Target, a two-component system response regulator from a Gammaproteobacteria bacterium (possibly one domain of it): MPRIAIVDDSLFLANKIKNYLETQGHEIVGIADDGITGFELYKTASPDLITLDITMPNRDGFECLKDILVFNPDANVIVISAIDEQAVIVDCINKGAKGFIEKPLQLKSEVFCQDFNQTVNDALE

Starting nanobody: QVQLVESGGGLVQAGGSLRLSCAASGSTKGQRARGWYRQAPGKQRELVAAIAGKSKILYADSVKGRFTLSRDNAKNTVYLQMNSLKPEDTAVYYCNVPGTPGYWGQGTQVTVSS

Predicted starting complex, target first:
């Protein structure tokens, strides 16, 4: 059972992600609400994958991404971004992110969920 | 050290198709991401398509539905299938391996005539 950590400054969104991923057979080993605690969670929980909301204020998500990938260049990080932030997404990929998901999190959409599932599963392989 | 060789460019009429190839040589272990960028005369280089990690693909809005990025891991090669080409697709197309530092090919010219 893949172990997943979630970093998002919105507890509402973090719980939506958690609940969805649990229905897909994943274990959520922690939720962090900023970049500092997100990096600490990565180190202490040693997850197989971490989702990281780069829309958190003050580039907090981007700094967390850098910290994780410096710590473990092979880390499986899936970034969550706002729509129309293609340049930011490309920069995250350039740093080593394994995938991306664009907001809004349309968890009632079959197409969105298929994309989300594929993104997670490809990163874990 | 990675070297990238683009091929498949050329002259094509509007509505036509071209397939670009980018073969990578040297050590690419750990750098799975690949990108295609293009630069028209007098303009800045812009993203066309990128593949993140194993298979997650991002397309520029201007090419969605017309261009398809794919890869052949055995040949360490990525392809850009360009269909329904328009004159505004005329540019030098560059292959890239994202990273710090990133690696870039020398480019291949695509010219779409009306």
């Amino acid at each position: 059972m893949p172990r997943i950590a979630i970093v998002d400054d919105s507890l509402f969104l973090a719980n939506k992600i958690k609940n969805y991923l649990e229905t897909q057979g994943h274990e959520i080993v922690g939720i962090a609400d900023d970049g500092i605690t997100g990096f600490e969670l990565y180190k202490t929980a040693s997850p197989d994958l971490i989702t990281l909301d780069i829309t958190m204020p003050n580039r907090d998500g981007f700094e967390c991404l850098k910290d994780i990938l410096v710590f473990n260049p092979d880390a499986n990080v899936i970034v969550i971004s706002a729509i129309d932030e293609q340049a930011v997404i490309v920069d995250c990929i350039n740093k080593g992110a394994k995938g991306f998901i664009e907001k809004p999190l349309q968890l009632k959409s079959e197409v969105f969920c298929q994309d989300f599932n594929q993104t997670v599963n490809d990163a874990l392989e | 050290q990675v070297q990238l060789v683009e091929s498949g460019g050329g002259l094509v009429q509007a509505g036509g198709s071209l397939r670009l190839s980018c073969a990578a040589s040297g050590s690419t272990k750990g750098q799975r991401a690949r990108g295609w960028y293009r630069q028209a005369p007098g303009k800045q280089r812009e993203l066309v398509a990128a593949i993140a990690g194993k298979s997650k693909i991002l397309y520029a809005d201007s090419v969605k539905g017309r261009f398809t990025l794919s890869r052949d891991n055995a040949k360490n090669t990525v392809y850009l299938q360009m269909n329904s080409l328009k004159p505004e697709d005329t540019a030098v197309y560059y292959c890239n391996v994202p990273g710090t530092p990133g690696y870039w090919g020398q480019g291949t010219q695509v010219t779409v005539s009306s």

The site combined a helical face of the target (Q86, I89, V90, I93, N94), the strand residue F100, and the acidic D115, D122 and E125. Numbering runs sequentially along each chain, without an antibody scheme. Every structure here was computed, and each verdict on binding came from a prediction about the interface, not a measurement.

CDR2 supplied most of the starting contacts. Binder L58 lay against target Q86, I89, V90 and F100, and binder A52 against I93. Binder K54 and K56 formed salt bridges with E125 and D115, respectively, while S55 hydrogen-bonded to D122. Framework L47 met the target's V90, and CDR3's P98 met its N94. This design was the current lead at the outset.

## Step 1: S55T, P98N

S55T in CDR2 and P98N in CDR3 were together predicted to weaken binding. Binder S55 had hydrogen-bonded to target D122, and binder P98 had rested on N94. Threonine keeps the hydroxyl but adds a branch, while asparagine frees a backbone that proline restrains. The variant had no reliable pose to show which mattered, and it was dropped.

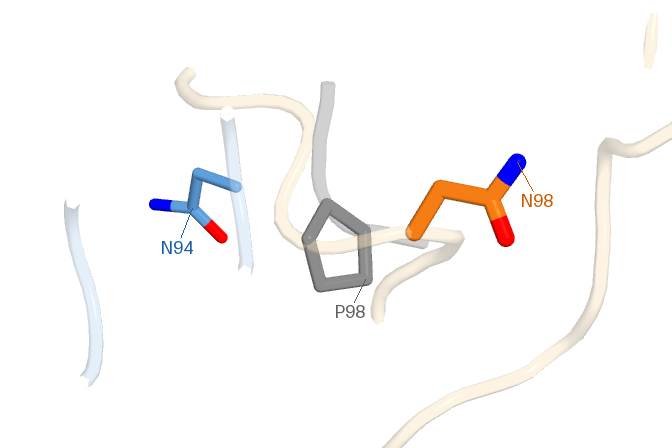
P98N beside target N94, overlaid on the earlier pose, with the old side chain gray, the new one orange and target residues blue. The close-ups each come from a single predicted structure, whose polar contacts are dashed; a bond that most other predictions lack is treated as absent in the text.

## Step 2: S55W, I57L, G99Y

The CDR2 swaps S55W and I57L, with G99Y in CDR3, were predicted to impair binding. Tryptophan removed the hydroxyl that had reached target D122. Binder I57 and G99 had only grazed target F100 and N94, respectively. Two large rings may have been hard to accommodate, but the model could not place the variant with confidence. The starting design remained the current lead.

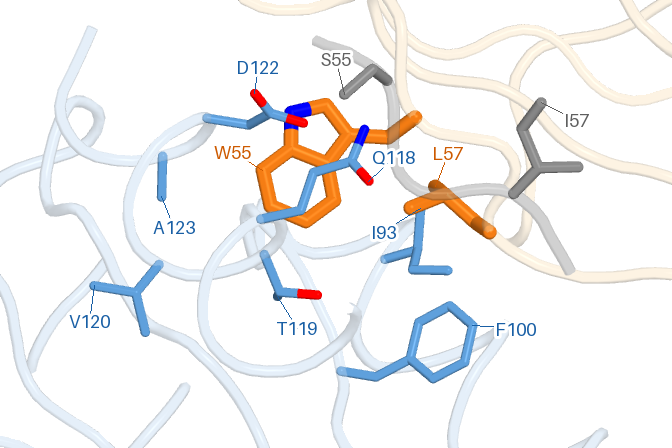
S55W and I57L overlaid on the earlier pose, near target residues including F100, Q118 and D122.

## Step 3: Q31K, L58F

Combining Q31K in CDR1 with L58F in CDR2 was predicted to strengthen binding greatly. Binder F58 kept the leucine's contacts with target Q86, I89, V90 and F100 and also reached I93, which binder A52 ceased to lie against. Framework D61 gained a hydrogen bond to Q86.

A broad aromatic ring suits this largely hydrophobic patch, and neither residue at binder position 31 held a steady contact. L58F was therefore the likelier cause, though it was not tested alone. Both swaps entered the current lead.

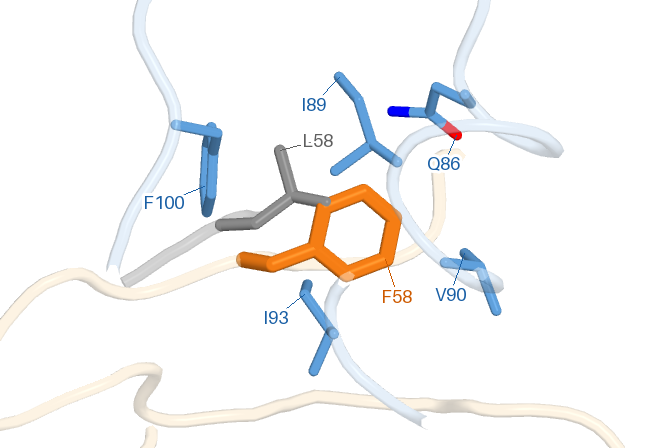
L58F against target Q86, I89, V90, I93 and F100.

## Step 4: S55T, P98N, T100D

Binding was predicted to weaken when S55T and P98N returned alongside the CDR3 swap T100D. The pose shifted. Binder T55 bonded to target D115 instead of D122, and N98 exchanged the proline's packing on I93 and N94 for hydrogen bonds to target D74 and K98. Binder D100 made a backbone bond with N94.

Meanwhile, binder K54 lost its salt bridge to E125 and K56 its bond to the target's F100 backbone. The new polar contacts apparently did not repay the losses, and the swaps were discarded.

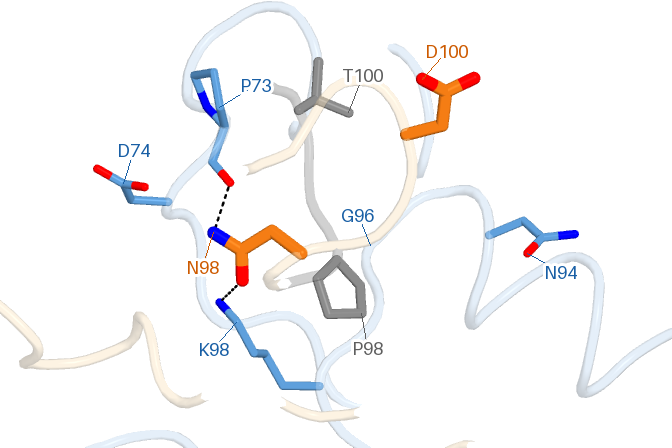
P98N and T100D near target D74, N94 and K98, with the old binder overlaid on the new pose.

## Step 5: A50Y, G53D, K56Y

A large loss of binding was predicted for A50Y, G53D and K56Y, all in CDR2. Binder A50 had brushed target I93, G53 had shared a backbone bond with target K98, and K56 had engaged F100 and D115. Tyrosine cannot replace lysine's salt bridge, and aspartate added negative charge near an acidic helix. Either could have hurt, but no credible pose emerged. The current lead stayed.

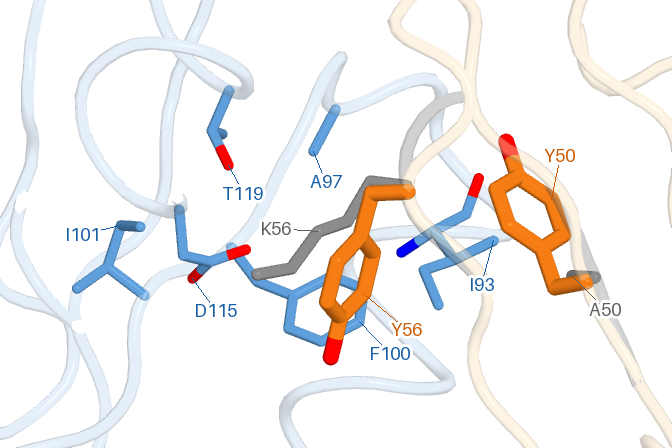
K56Y and A50Y overlaid on the earlier pose, near target I93, F100 and D115.

## Step 6: A52F, T100V, G102E

A52F in CDR2, with T100V and G102E in CDR3, was predicted to improve binding. Where alanine had only skimmed the target, binder F52 pressed against its I93, K98, G99 and F100. Binder V100 made only faint contact, and E102 made no steady one. Binder K56 gained contact with target T119 and S55 a backbone bond to D122, while K54 lost its packing on D122 and P98 its packing on N94.

The ring plausibly filled space that alanine had left empty, although its share was not isolated. All three swaps were carried into the current lead.

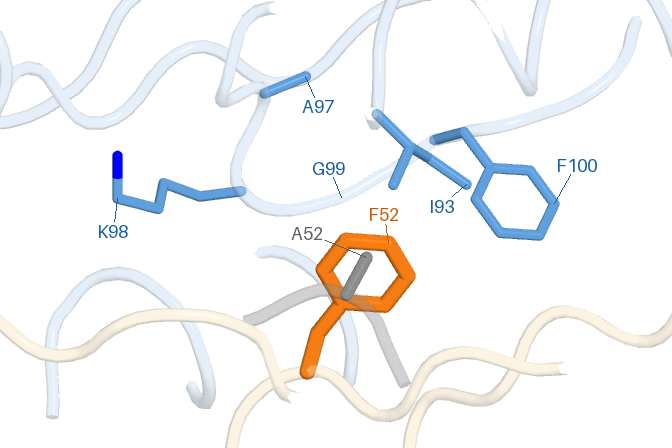
A52F beside target I93, A97, K98, G99 and F100.

## Step 7: S55Y, G99S, V100K

The prediction for S55Y, G99S and V100K was weaker binding. Binder Y55 lay on target Q118 and D122 and kept its backbone bond to D122, but the serine's hydrogen bond to Q118 disappeared. Binder S99 lacked the backbone bond that glycine had made with N94, and P98 came away from I93. Binder K100 did reach target P73, and K54 gained a backbone bond to D122, but these gains seemed insufficient. Nothing was kept.

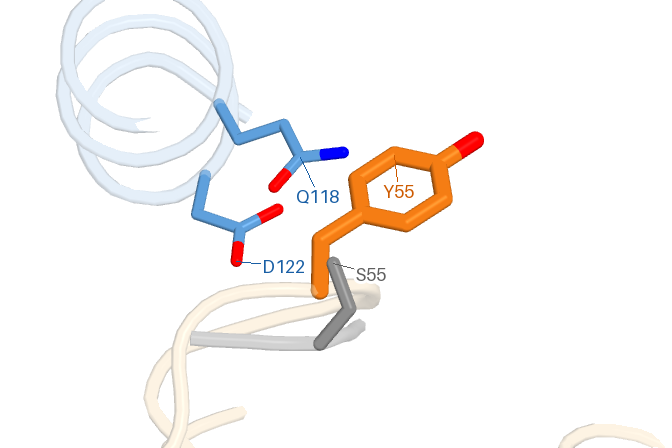
S55Y next to target Q118 and D122.

## Step 8: R32T, F58T, G99S

R32T in CDR1, F58T and G99S were predicted to impair binding severely. Binder R32 had scarcely met target K98, whereas F58 had covered the hydrophobic patch and G99 had bonded to N94. Small, polar threonine would probably leave much of that patch bare. With no dependable pose, this remained an inference, and the current lead was retained.

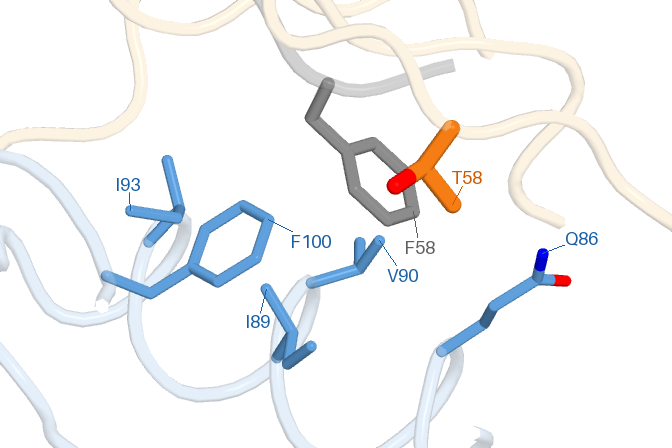
F58T with target Q86, I89, V90, I93 and F100.

## Step 9: G53N, K54R, P98L

Predicted binding weakened sharply with G53N, K54R and P98L. In a shifted pose, binder N53 hydrogen-bonded to target T119, R54 met Q118 in place of the lysine's salt bridge to E125, and L98 sat on V90 rather than I93. Binder L47 lost I93, and F52 lost target K98 and G99. Keeping a positive charge at position 54 thus did not preserve its pairing. The set was rejected.

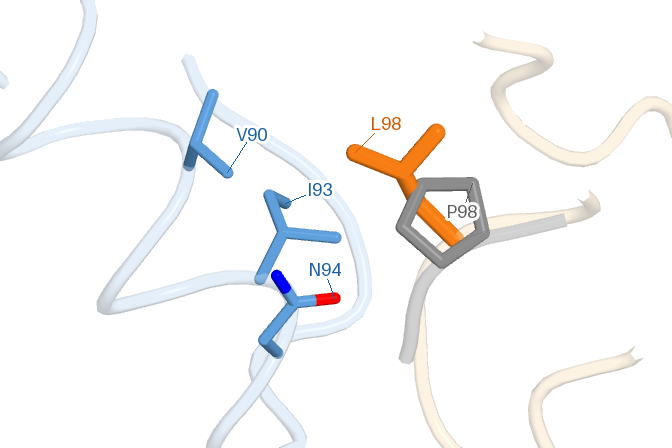
P98L near target V90, I93 and N94, with the old binder overlaid on the new pose.

## Step 10: F52W, F58L

Together, F52W and F58L were predicted to weaken binding substantially, and the current lead stood. The binder's two phenylalanines had both touched target I93 and F100. One grew and the other shrank, and no convincing pose resulted. Leucine had been workable at position 58 in the starting design, which cast some suspicion on tryptophan, but undoing L58F could also have been costly.

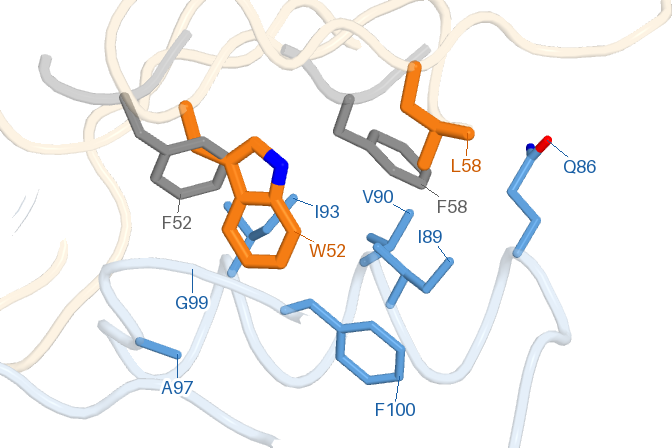
F52W and F58L among target residues including I89, V90, I93 and F100.

## Step 11: K56Y, P98L, G99D

With K56Y, P98L and G99D, binding was predicted to be strongly impaired. Binder K56 had paired with target D115, bonded to T119 and the F100 backbone, and lain along both of those residues. Lysine's flexible chain and charged tip suit that mixed role. The CDR3 swaps also altered the residues meeting I93 and N94, so blame could not be assigned. The pose was uncertain, and the variant was set aside.

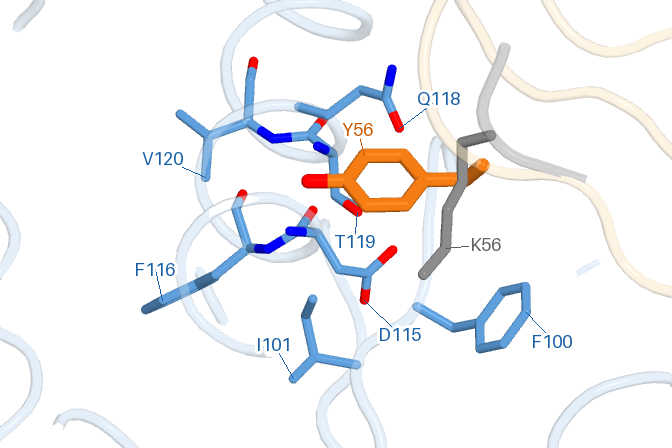
K56Y overlaid on the earlier pose, near target F100, D115 and T119.

## Step 12: K56V, P98Y

The pair K56V and P98Y was predicted to weaken binding markedly. The pose moved, leaving short, uncharged binder V56 with only a glancing contact at target I83 in place of the lysine's network. Binder Y98 lay on I93 and N94, and I57 reached I89. However, the links from binder Y37 to N94, L47 to I93 and K54 to E125 vanished, suggesting that the loss spread across the interface. Neither swap was kept.

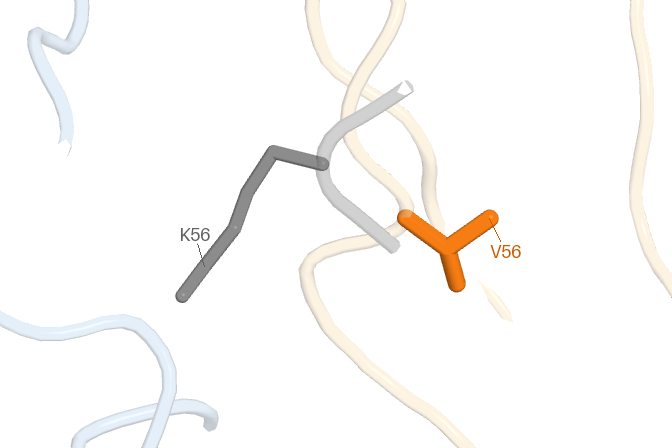
K56V with the old binder overlaid on the new pose, and no target residue near enough to draw.

## Step 13: F52W, F58V

F52W with F58V brought a steep predicted weakening of binding. Binder W52 reached target I89 and kept I93, K98 and G99, but lost F100. Binder V58 touched only Q86, so neither position covered target F100 any longer. Binder L47 also left I93, and S55 lost its bonds to Q118 and D122. Enlarging one side chain apparently could not compensate for shrinking its neighbour, and the current lead held.

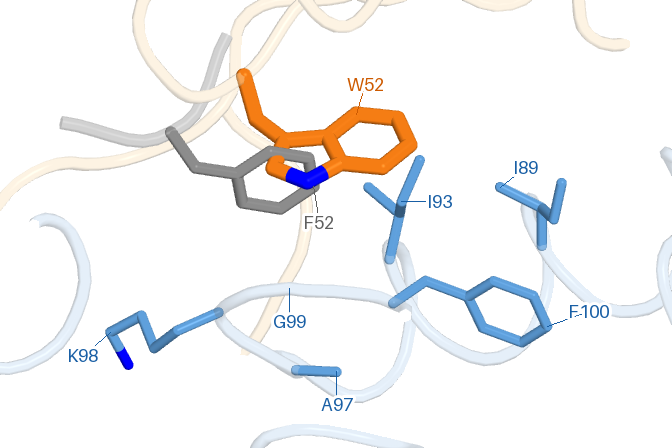
F52W among target I89, I93, A97, K98, G99 and F100.

## Step 14: F52W, F58R

Pairing F52W with F58R was predicted to impair binding heavily. Arginine put a charge where the binder's ring had covered target I89, V90, I93 and F100, which offer no countercharge. No trustworthy pose was found, and the pair was dropped. Because F52W always accompanied a swap at position 58, its own effect stayed unknown.

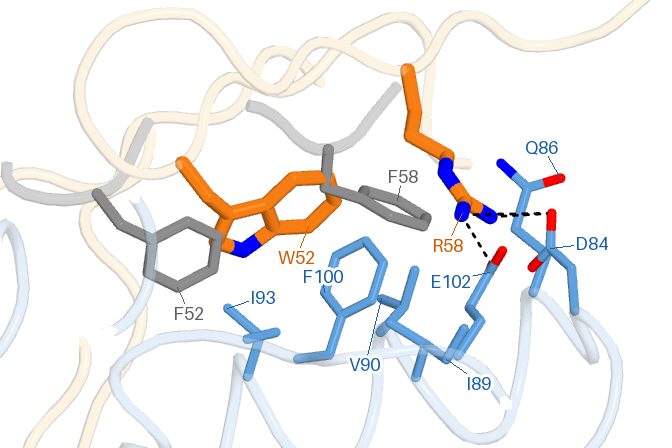
F52W and F58R near target residues including I89, V90, I93 and F100.

## Step 15: K31Y, P98E, V100Y

For K31Y, P98E and V100Y, the prediction was much weaker binding. In the current lead, binder K31 had come to form a salt bridge with target E125, which tyrosine could not reproduce. Glutamate at binder position 98 was an unlikely partner for hydrophobic I93, while V100 had only brushed P73 and K95. The variant could not be positioned reliably and was not adopted.

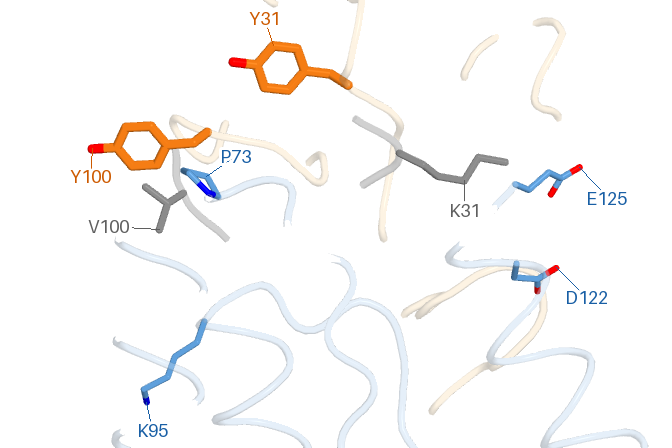
V100Y and K31Y overlaid on the earlier pose, with target P73, K95, D122 and E125.

## Step 16: F52Y, Y59L, P98Y

The swaps F52Y, Y59L and P98Y were predicted to weaken binding greatly. Tyrosine added a hydroxyl to the binder's closely packed ring at position 52 and replaced the compact proline on target I93. Binder Y59 had bonded to Q86 through its backbone, which leucine could in principle also do. The old contacts did not single out a cause, and no firm pose was obtained. The current lead was unchanged.

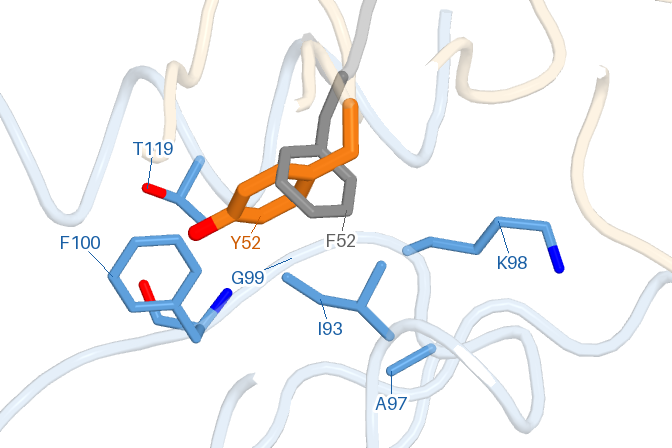
F52Y overlaid on the earlier pose, near target I93, K98, G99 and F100.

## Step 17: K31E, G99V

Binding was predicted to be far weaker after K31E and G99V. The first swap reversed the binder's charge facing target E125, inviting repulsion. The second restricted a glycine whose backbone had bonded to N94. Both explanations were plausible, but the pose was too uncertain to distinguish them. The pair was discarded.

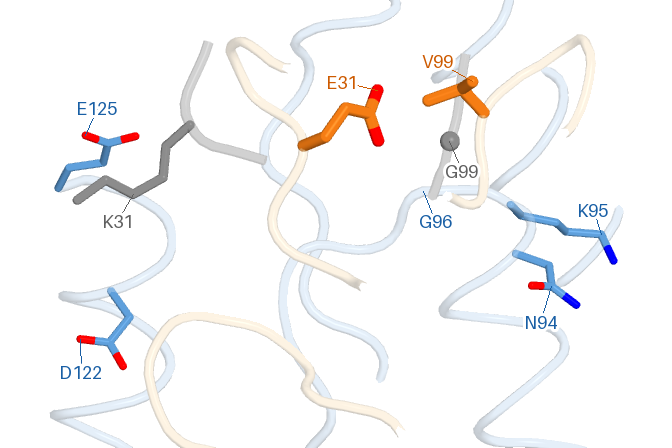
G99V and K31E with target N94, K95, G96, D122 and E125.

## Step 18: F52I, G53R, I57T

Within CDR2, F52I, G53R and I57T were predicted to impair binding considerably. Isoleucine kept binder position 52 hydrophobic but lacked the flat ring that had spanned target I93, K98, G99 and F100. Binder G53 and I57 had made only light contacts, though replacing glycine may have disturbed the loop. No well-defined pose appeared, and the current lead remained.

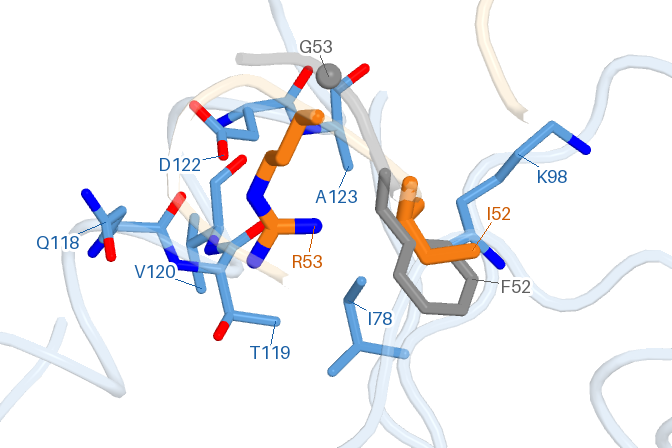
F52I and G53R overlaid on the earlier pose, near target residues including K98, T119 and D122.

## The resulting design

The best design overall came from step 6 and carried Q31K, A52F, L58F, T100V and G102E. It was predicted to bind far more strongly than the start, with moderate confidence in the modelled interface.

Final sequence: QVQLVESGGGLVQAGGSLRLSCAASGSTKGKRARGWYRQAPGKQRELVAAIFGKSKIFYADSVKGRFTLSRDNAKNTVYLQMNSLKPEDTAVYYCNVPGVPEYWGQGTQVTVSS

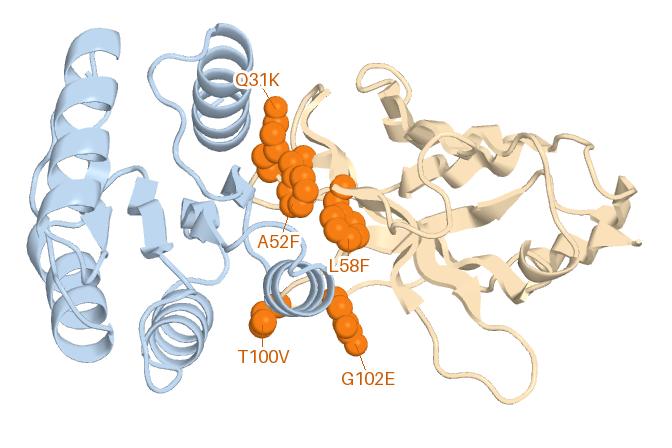
The whole final complex, with the target pale blue, the binder pale orange and side chains changed from the start as orange spheres.

The predictions favored phenylalanine at binder positions 52 and 58, jointly covering target I93 and F100 and extending to I89 and V90, with framework L47 alongside. Around that core, they favored lysine at binder position 56 for D115, T119 and the F100 backbone, and lysines at 31 and 54 for E125. Binder S55 supplied a small hydroxyl for Q118, Y59 and D61 bonded to Q86, and Y37 bonded to N94. In CDR3, compact P98 and flexible G99 suited the target's I93 and N94.

Since swaps always came in groups, these preferences are inferences. The predictions argued against small or charged residues at binder position 58, other side chains in place of F52, loss of the lysines facing the acidic residues, and added bulk at 53, 55, 98 or 99. They favored hydrophobic coverage that left the surrounding polar contacts in place.